# Shaping an antibody interface against an ArsR family regulator

The target is an ArsR family transcriptional regulator from Hyphomicrobiales, or possibly one domain of it: MSPLESSRQAPADAALLFAALGDTTRLEIVSRLADGRPRSIAQLTEGLALTRQGVAKHLTVLERAGVVASRRVGREHRFAVRPEAIVTARRYLDRVSEQWDDALWRLKSFVEV

The starting binder is an antibody Fv: VH: DVQLQESGPSLVKPSQTLSLTCSVTGDPDKAYWISWIRKFPGNRLEYMGYVLTEDLGNYNPSLKSRISITRDTSKNQYYLDLNSVTTEDTATYYCANVWFQYWGQGTLVTVSA VL: DIVLTQSPATLSVTPGNSVSLSCRASQSVYKVLHWYQQKSHESPRLLIKFASTLQSGIPSRFSGSGSGTDFTLSINSVETEDFGMYFCQQSTPNNRTFGGGTKLEIK

In silico complex, binder last:
């Protein structure tokens, strides 16, 4: 495995994740799943201005991006947030924050001469 | 609230498969994704893996070739199989939710001829 | 593999005094580092998540700090129920690893 392949996997995973979260409805759905409890489409639809079919389409986007996973319980599918998605998002945001701090340090060094 | 309980044999012979069960009672939605962790003599903890779907898991790469984690949703039970054990697999085995907030009491498994 | 090195291996303290436990990572884990307590014959107990966030139900005398490779668990005014093992743990999307532990014991 080359270093390039490892680097590309990490940024691509984060990009897909954040693209999937770039929607107000999907952010709300993820918020309802944030406690780690699995919920059905019916439960996730309660209080949203969407049909169950609309929520199901959003869940498909989230599932394809690796944000949620489902399993069948009886006749219904229940969805929960994937732990890997939380780890990926946190590591990416912390990394960008560190790079930003480094850039500000370099700028401060120039102006304080 | 939620309780997790490990069960299985306390003694396994080398080259056999170690099989353990984690039973989840109380509110199983608080421990929807179950992880396995083990503690070796000398207090070293090792993450083993968890089940994502029926056929997919997130496994410690060092164990991937010989570990299987499965579940029975009708019984709220999760199963660990570790193949081809050696005396180095002697440890206390824990199940926990994927966020490591709720842990079972642990079960000591000794691998000995 | 990311290696977490905890120091010291054993820390002796008189109740009432404060201590700091160190966890050093072999490469940056950013803030994705957690702390656990395990008393004799008990299961691990989550204390601190994401470097500095206190888990619900944990006394405020526990605190965490650090980012990147260097992390500290602090216990202000150690109580007798605090003696036991302390472990740090990091997560990547592919794996999770624990430190070797620090034993906190009565002086």
């Amino acid at each position: 495995m080359s270093p390039l392949e490892s680097s590309r996997q990490a940024p691509a995973d984060a990009a897909l994740l954040f693209a999937a979260l770039g929607d107000t409805t999907r952010l709300e759905i993820v918020s309802r799943l944030a406690d780690g409890r699995p919920r059905s489409i019916a439960q996730l639809t309660e209080g949203l201005a969407l049909t169950r079919q609309g929520v199901a389409k959003h869940l498909t986007v989230l599932e394809r991006a690796g944000v949620v996973a489902s399993r069948r319980v009886g006749r219904e599918h229940r969805f929960a947030v994937r732990p890997e998605a939380i780890v990926t998002a946190r590591r990416y945001l912390d990394r960008v924050s560190e790079q930003w701090d480094d850039a500000l340090w370099r700028l401060k060094s120039f102006v304080e001469v | 609230d939620v309780q997790l309980q490990e069960s299985g044999p306390s003694l396994v012979k080398p080259s056999q498969t170690l099989s353990l069960t984690c039973s989840v009672t109380g509110d199983p939605d608080k421990a929807y994704w179950i992880s396995w962790i083990r503690k070796f003599p000398g207090n070293r903890l090792e993450y083993m893996g968890y089940v994502l779907t029926e056929d997919l898991g997130n496994y410690n790469p060092s164990l991937k070739s010989r570990i299987s984690i499965t579940r029975d949703t009708s019984k709220n039970q999760y199963y660990l199989d570790l193949n081809s054990v050696t005396t180095e697999d002697t440890a206390t085995y824990y199940c926990a939710n994927v966020w490591f907030q709720y842990w079972g009491q642990g079960t000591l498994v000794t691998v000995s001829a | 593999d990311i290696v977490l090195t905890q120091s010291p291996a054993t820390l002796s303290v008189t109740p009432g005094n404060s201590v700091s436990l160190s966890c050093r990572a072999s490469q940056s884990v950013y803030k994705v580092l957690h702390w656990y307590q395990q008393k004799s014959h008990e299961s691990p107990r989550l204390l601190i998540k994401f470097a500095s966030t206190l888990q619900s139900g944990i006394p405020s005398r526990f605190s965490g700090s650090g980012s990147g490779t260097d992390f500290t668990l602090s216990i202000n005014s150690v109580e007798t129920e605090d003696f036991g093992m302390y472990f740090c743990q990091q997560s990547t999307p592919n794996n999770r690893t624990f430190g070797g532990g620090t034993k906190l014991e009565i002086k």

The site spans a target loop carrying R37 and P38, strands carrying R71 and A80, and a helix beginning near P83. VH covers the loop, the strands and the start of the helix, while VL lies farther along the helix. Binder residues are marked VH or VL and numbered sequentially along each chain. All structures and binding effects described here are predictions, and none has been measured.

## CDR-H1 and CDR-L1

Introducing VH W33Y into the starting binder decreases its predicted affinity. The tryptophan rests against target A69 and A80, and a smaller, more polar ring may cover these alanines less well. The mutant cannot be placed reliably, so the starting design stays.

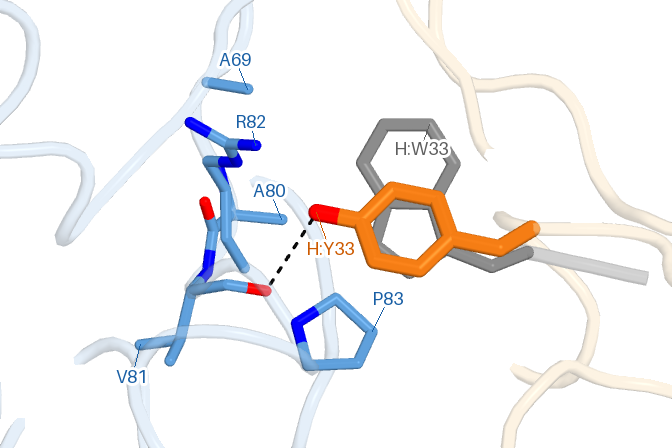
VH W33Y near target A69 and A80, with the old side chain gray, the new one orange and target residues blue. Each close-up shows one of several predicted models, with close polar atoms joined by dashes; only those that persist from model to model count as bonds in the text.

VL V32L is expected to lower affinity. Valine lies against target R90, and the longer leucine may fit poorly beside the helix, although the mutant's pose is too uncertain to confirm this.

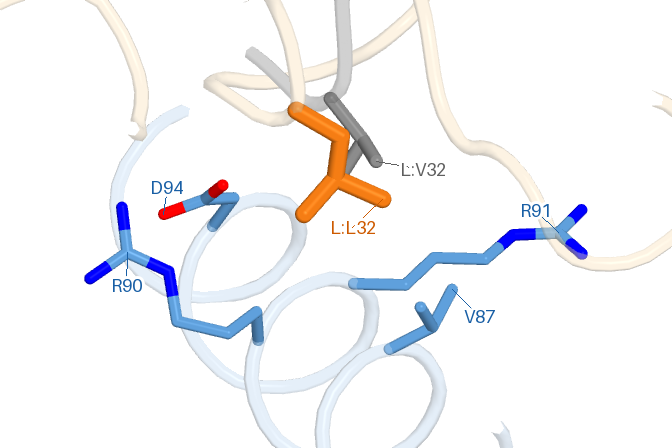
VL V32L beside target V87, R90 and R91.

For the VH Y32T mutant, the predicted strength of binding shrinks. Tyrosine spans target P38, R71 and A80, a stretch that threonine is probably too short to cover. No dependable model of the complex emerges.

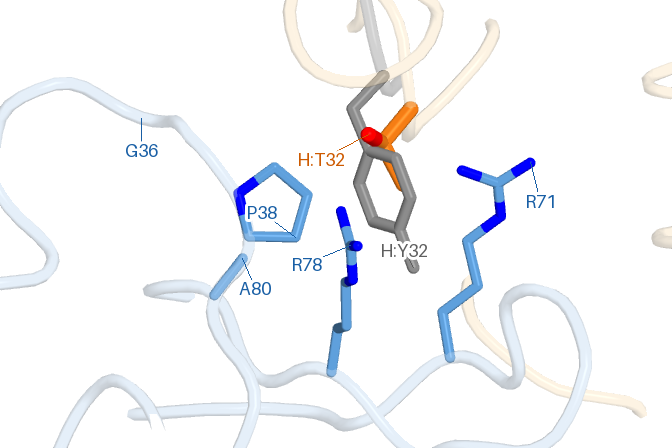
VH Y32T with target P38, R71 and A80.

Introducing VH Y32W increases the computed affinity. Tryptophan keeps target P38 and R71, trades A80 for V73 and R78, and makes a backbone hydrogen bond with R71. Next door, VH W33 gains contact with target P83 and a hydrogen bond to the V81 backbone. The broader ring plausibly suits a surface formed by proline, valine and the flanks of arginines. This mutant becomes the best design so far, and the following changes are made on it.

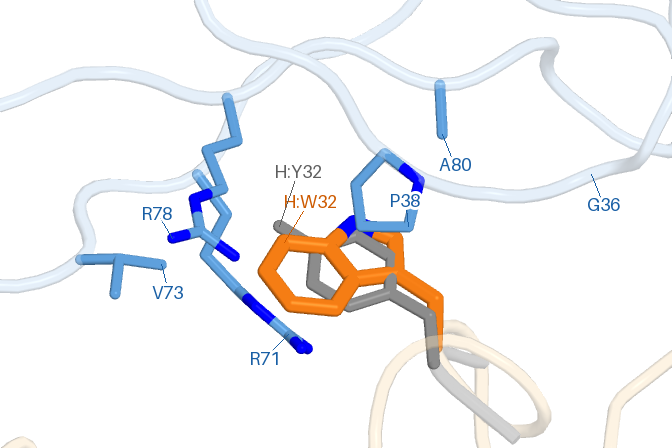
VH Y32W among target P38, R71, V73 and R78.

## Around target P83 and E84

VH V98G is expected to lower affinity. Valine touches target P83, whereas glycine makes no lasting contact. Despite some new contacts elsewhere, the hydrogen bonds of VH W32 and W33 disappear and VH Y50 leaves P83. The valine may therefore help seat its neighbors.

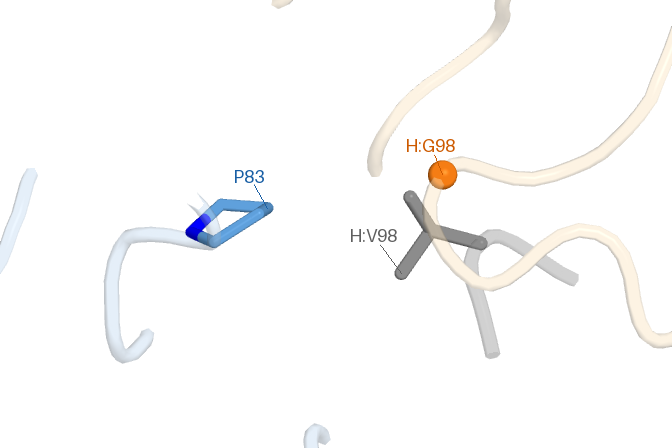
VH V98G next to target P83.

For the VH Y50S mutant, modelled binding weakens. Tyrosine lies against target P83 and E84 and hydrogen bonds to E84, while serine only grazes target L4. VH W33 also loses its bond to V81, and VH L52 leaves R82. Serine retains a hydroxyl but apparently lacks the reach to use it here.

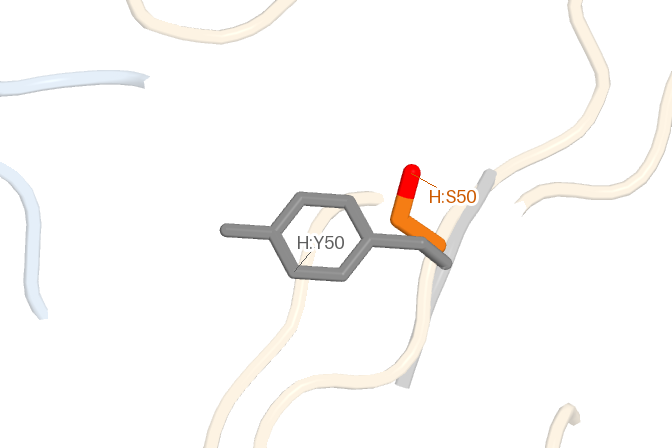
VH Y50S, with the old binder laid onto the new pose and no target residue close enough to draw.

## Polar contacts across the site

Introducing VL S28N leaves the predicted affinity about the same. Serine only brushes target R91. Asparagine forms a hydrogen bond to target E98, but VL S67 loses its own bond to that glutamate, so the exchange may yield no net gain. Serine is retained.

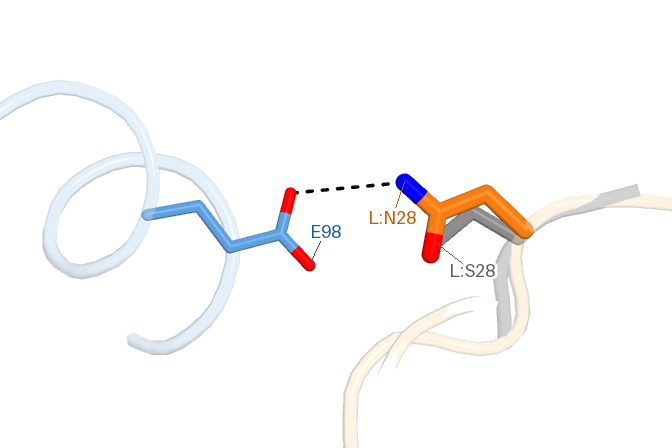
VL S28N near target E98.

VH N58G is expected to lower affinity sharply. Asparagine hydrogen bonds to target E84, and the glycine mutant has no trustworthy pose. Both the missing amide and a more flexible backbone could contribute.

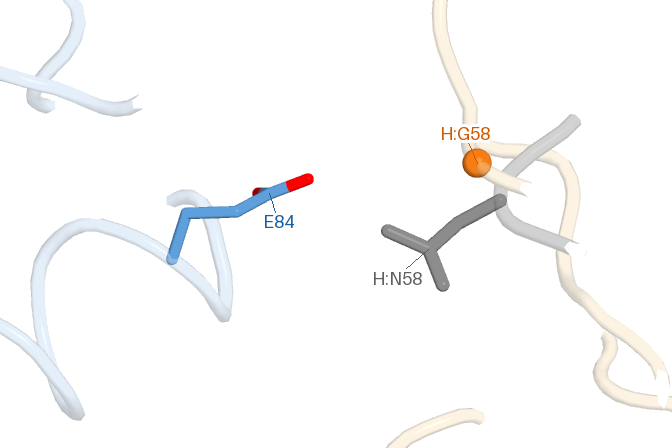
VH N58G beside target E84.

For the VH D27W mutant, the predicted strength of binding falls steeply. Aspartate forms a salt bridge with target R37, which a bulky, neutral ring cannot reproduce. Lost charge pairing is a likely cause, though the mutant's placement is unresolved.

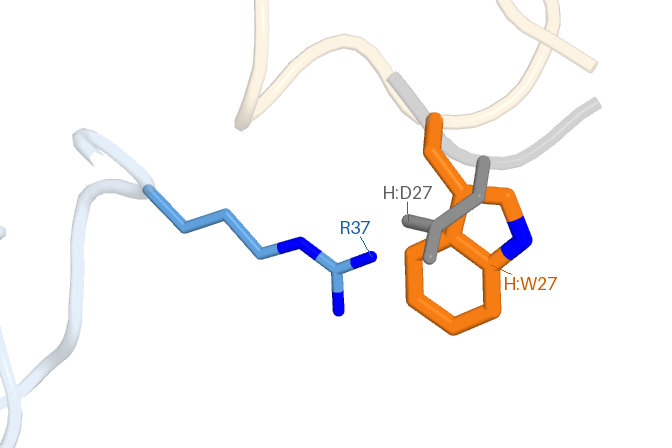
VH D27W facing target R37.

Introducing VH Y50H leaves the computed affinity roughly unchanged. Histidine gives up the tyrosine's packing but keeps a hydrogen bond to target E84. VH gains contacts with target P3, L4 and R82, while VH N58 loses E84 and VL V32 loses R90. Together with the serine result, this suggests that reaching E84 matters at position 50. It also suggests that the VH N58 bond alone does not explain the cost of glycine there. Tyrosine stays.

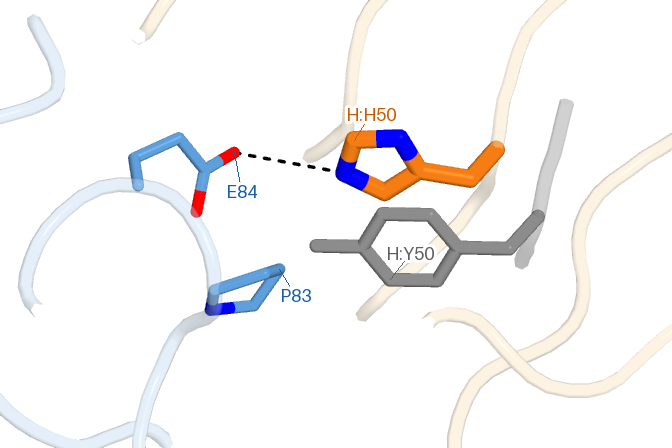
VH Y50H with target P83 and E84.

## The first loop of each chain

VL Y30F is expected to leave affinity essentially intact. Phenylalanine covers target R91, D94 and R95 just as tyrosine does, so the hydroxyl appears dispensable. VH W33 loses its bond to V81 without evident cost. The change is not carried forward.

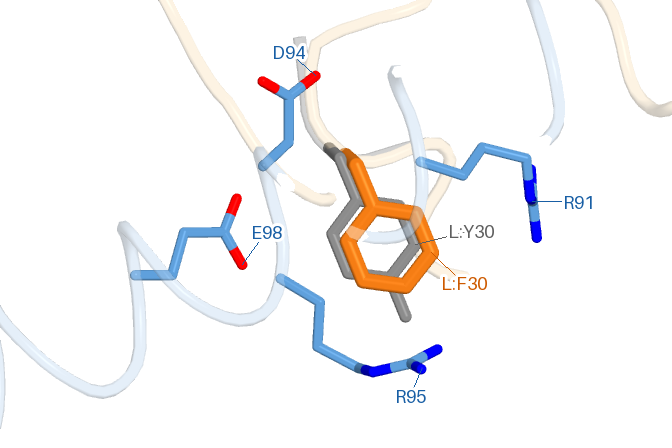
VL Y30F against target R91, D94 and R95.

For the VH W32I mutant, modelled binding weakens greatly. No reliable pose replaces the tryptophan's contacts with target P38, R71, V73 and R78. Isoleucine is hydrophobic but, like threonine, branched and without a ring, which suggests that this position needs a broad, flat side chain.

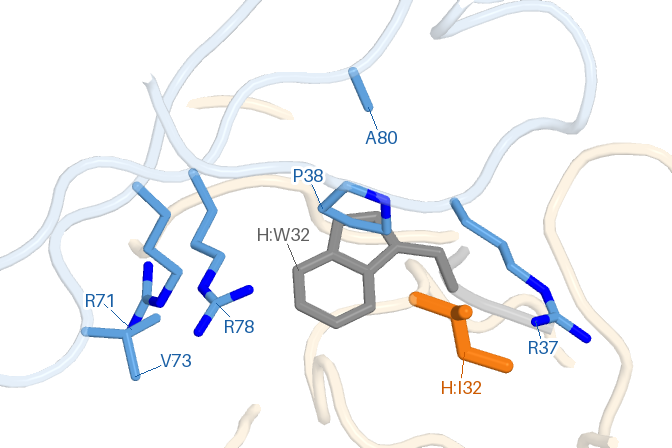
VH W32I among target P38, R71, V73 and R78.

Introducing VH D29P strongly decreases the predicted affinity. In the best design so far, this aspartate touches target P38 and forms a salt bridge with R78. Proline removes the charge and constrains the backbone. With the mutant's pose uncertain, these effects cannot be separated.

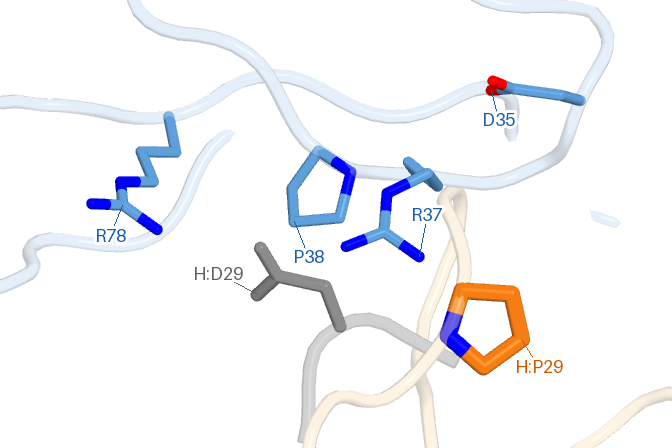
VH D29P near target P38 and R78, with the mutant laid onto the earlier design's pose.

VL Y30R is expected to lower affinity. Arginine retains contact with target R91, D94 and R95 and adds a salt bridge to E98, but it brings positive charge close to R95. VL S28 gains a backbone hydrogen bond with R91, while VH W33 and N58 lose their hydrogen bonds. Repulsion and these losses may outweigh the gains.

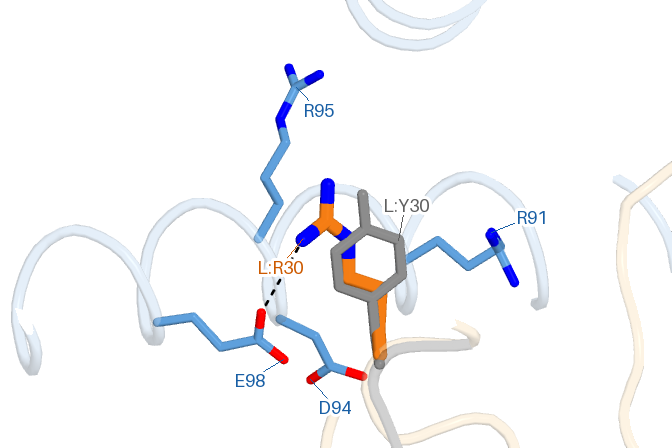
VL Y30R with target R91, D94, R95 and E98.

For VH W33Y, now made alongside VH W32, the predicted strength of binding persists. Tyrosine keeps target A80 and P83, exchanges A69 for R71, and lacks the bond to V81. The same change weakened predicted binding in the starting design, so the neighboring tryptophan seems to make this position more tolerant. VH W33 is kept.

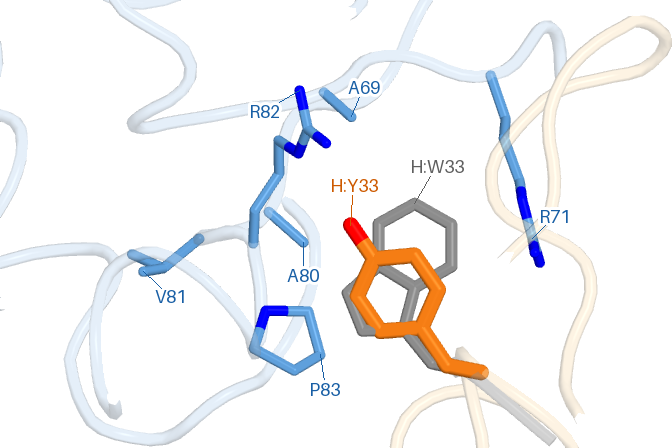
VH W33Y near target A69, R71, A80, V81 and P83.

## CDR-H2 and the VL loops

Introducing VH L52V increases the computed affinity. Both side chains touch target R82, so the local contacts do not explain the gain. Across the interface, VL V32 now touches target R91, and VL S91 makes a backbone hydrogen bond with it. The shorter side chain may let the Fv settle differently. This mutant is now the best design so far.

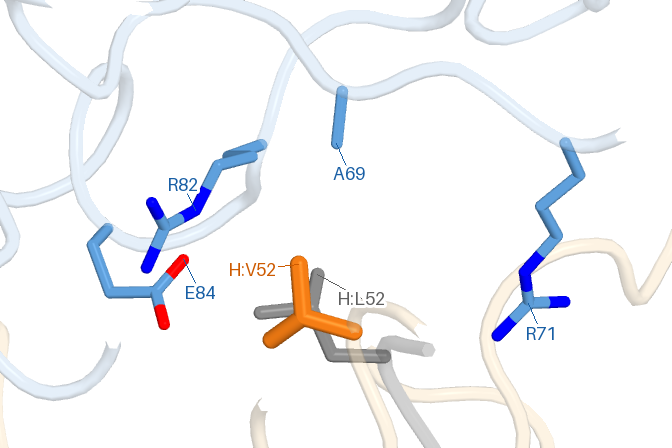
VH L52V beside target A69 and R82.

VL Y30G, added to that design, is expected to raise affinity. The ring's contacts with target R91, D94 and R95 vanish, and glycine only skims D94 and E98. VL S28 gains a backbone hydrogen bond with R91. That bond also appeared with arginine at position 30, so it is not a sufficient explanation. Glycine may let the loop adjust without adding an unfavorable charge. The change is carried forward.

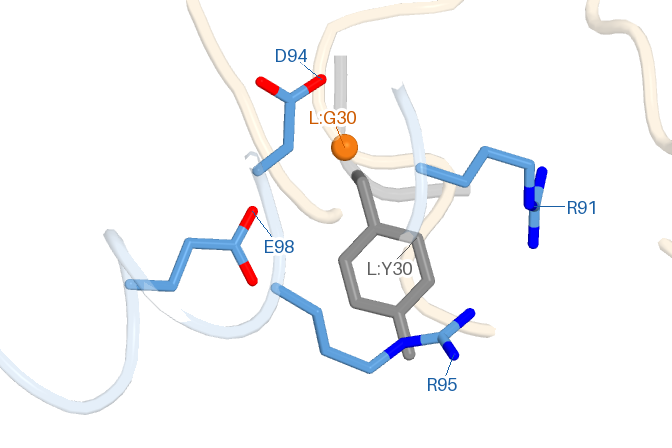
VL Y30G near target R91, D94, R95 and E98.

For the VL R96W mutant, the predicted strength of binding drops sharply. Arginine scarcely reaches target P83, and tryptophan makes fuller contact. However, VL S91 loses both its contact with target V87 and its backbone bond with R91. The bulky ring may gain its own contact by displacing CDR-L3. Arginine stays.

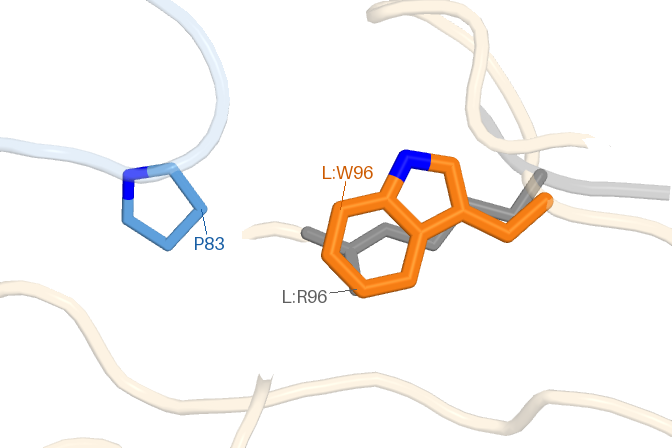
VL R96W next to target P83.

## The assembled interface

The best design overall combines VH Y32W, VH L52V and VL Y30G: VH: DVQLQESGPSLVKPSQTLSLTCSVTGDPDKAWWISWIRKFPGNRLEYMGYVVTEDLGNYNPSLKSRISITRDTSKNQYYLDLNSVTTEDTATYYCANVWFQYWGQGTLVTVSA VL: DIVLTQSPATLSVTPGNSVSLSCRASQSVGKVLHWYQQKSHESPRLLIKFASTLQSGIPSRFSGSGSGTDFTLSINSVETEDFGMYFCQQSTPNNRTFGGGTKLEIK

It is predicted to bind far better than the starting design, although confidence in the modelled interface is only moderate.

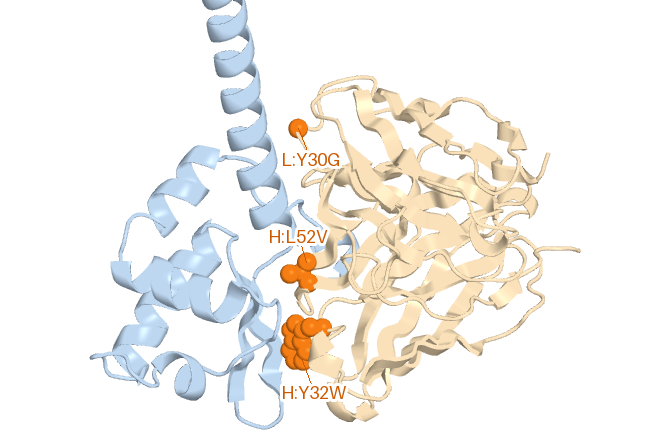
The final complex, with the target pale blue, the binder pale orange and side chains that differ from the start as orange spheres.

## What the target asks of a binder

Over the target's loop and strands, the predictions favor a broad aromatic ring at VH 32, with tryptophan the best of those tried. VH 33 suits tryptophan and, beside VH W32, tolerates tyrosine. Aspartates at VH 27 and 29 supply partners for target R37 and R78.

At the start of the helix, they favor keeping VH V98 against target P83 and asparagine at VH 58. VH 50 needs a side chain that reaches target E84, such as tyrosine or histidine. Valine is preferred to leucine at VH 52.

Farther along the helix, the predictions favor compact residues, with valine at VL 32 and glycine at VL 30, and backbone hydrogen bonds from VL S28 and S91 to target R91. They argue against removing the acidic partners, putting small branched residues at VH 32, placing positive charge beside target R95, or adding tryptophan at VL 96. A new contact is best judged together with what it costs elsewhere in the interface.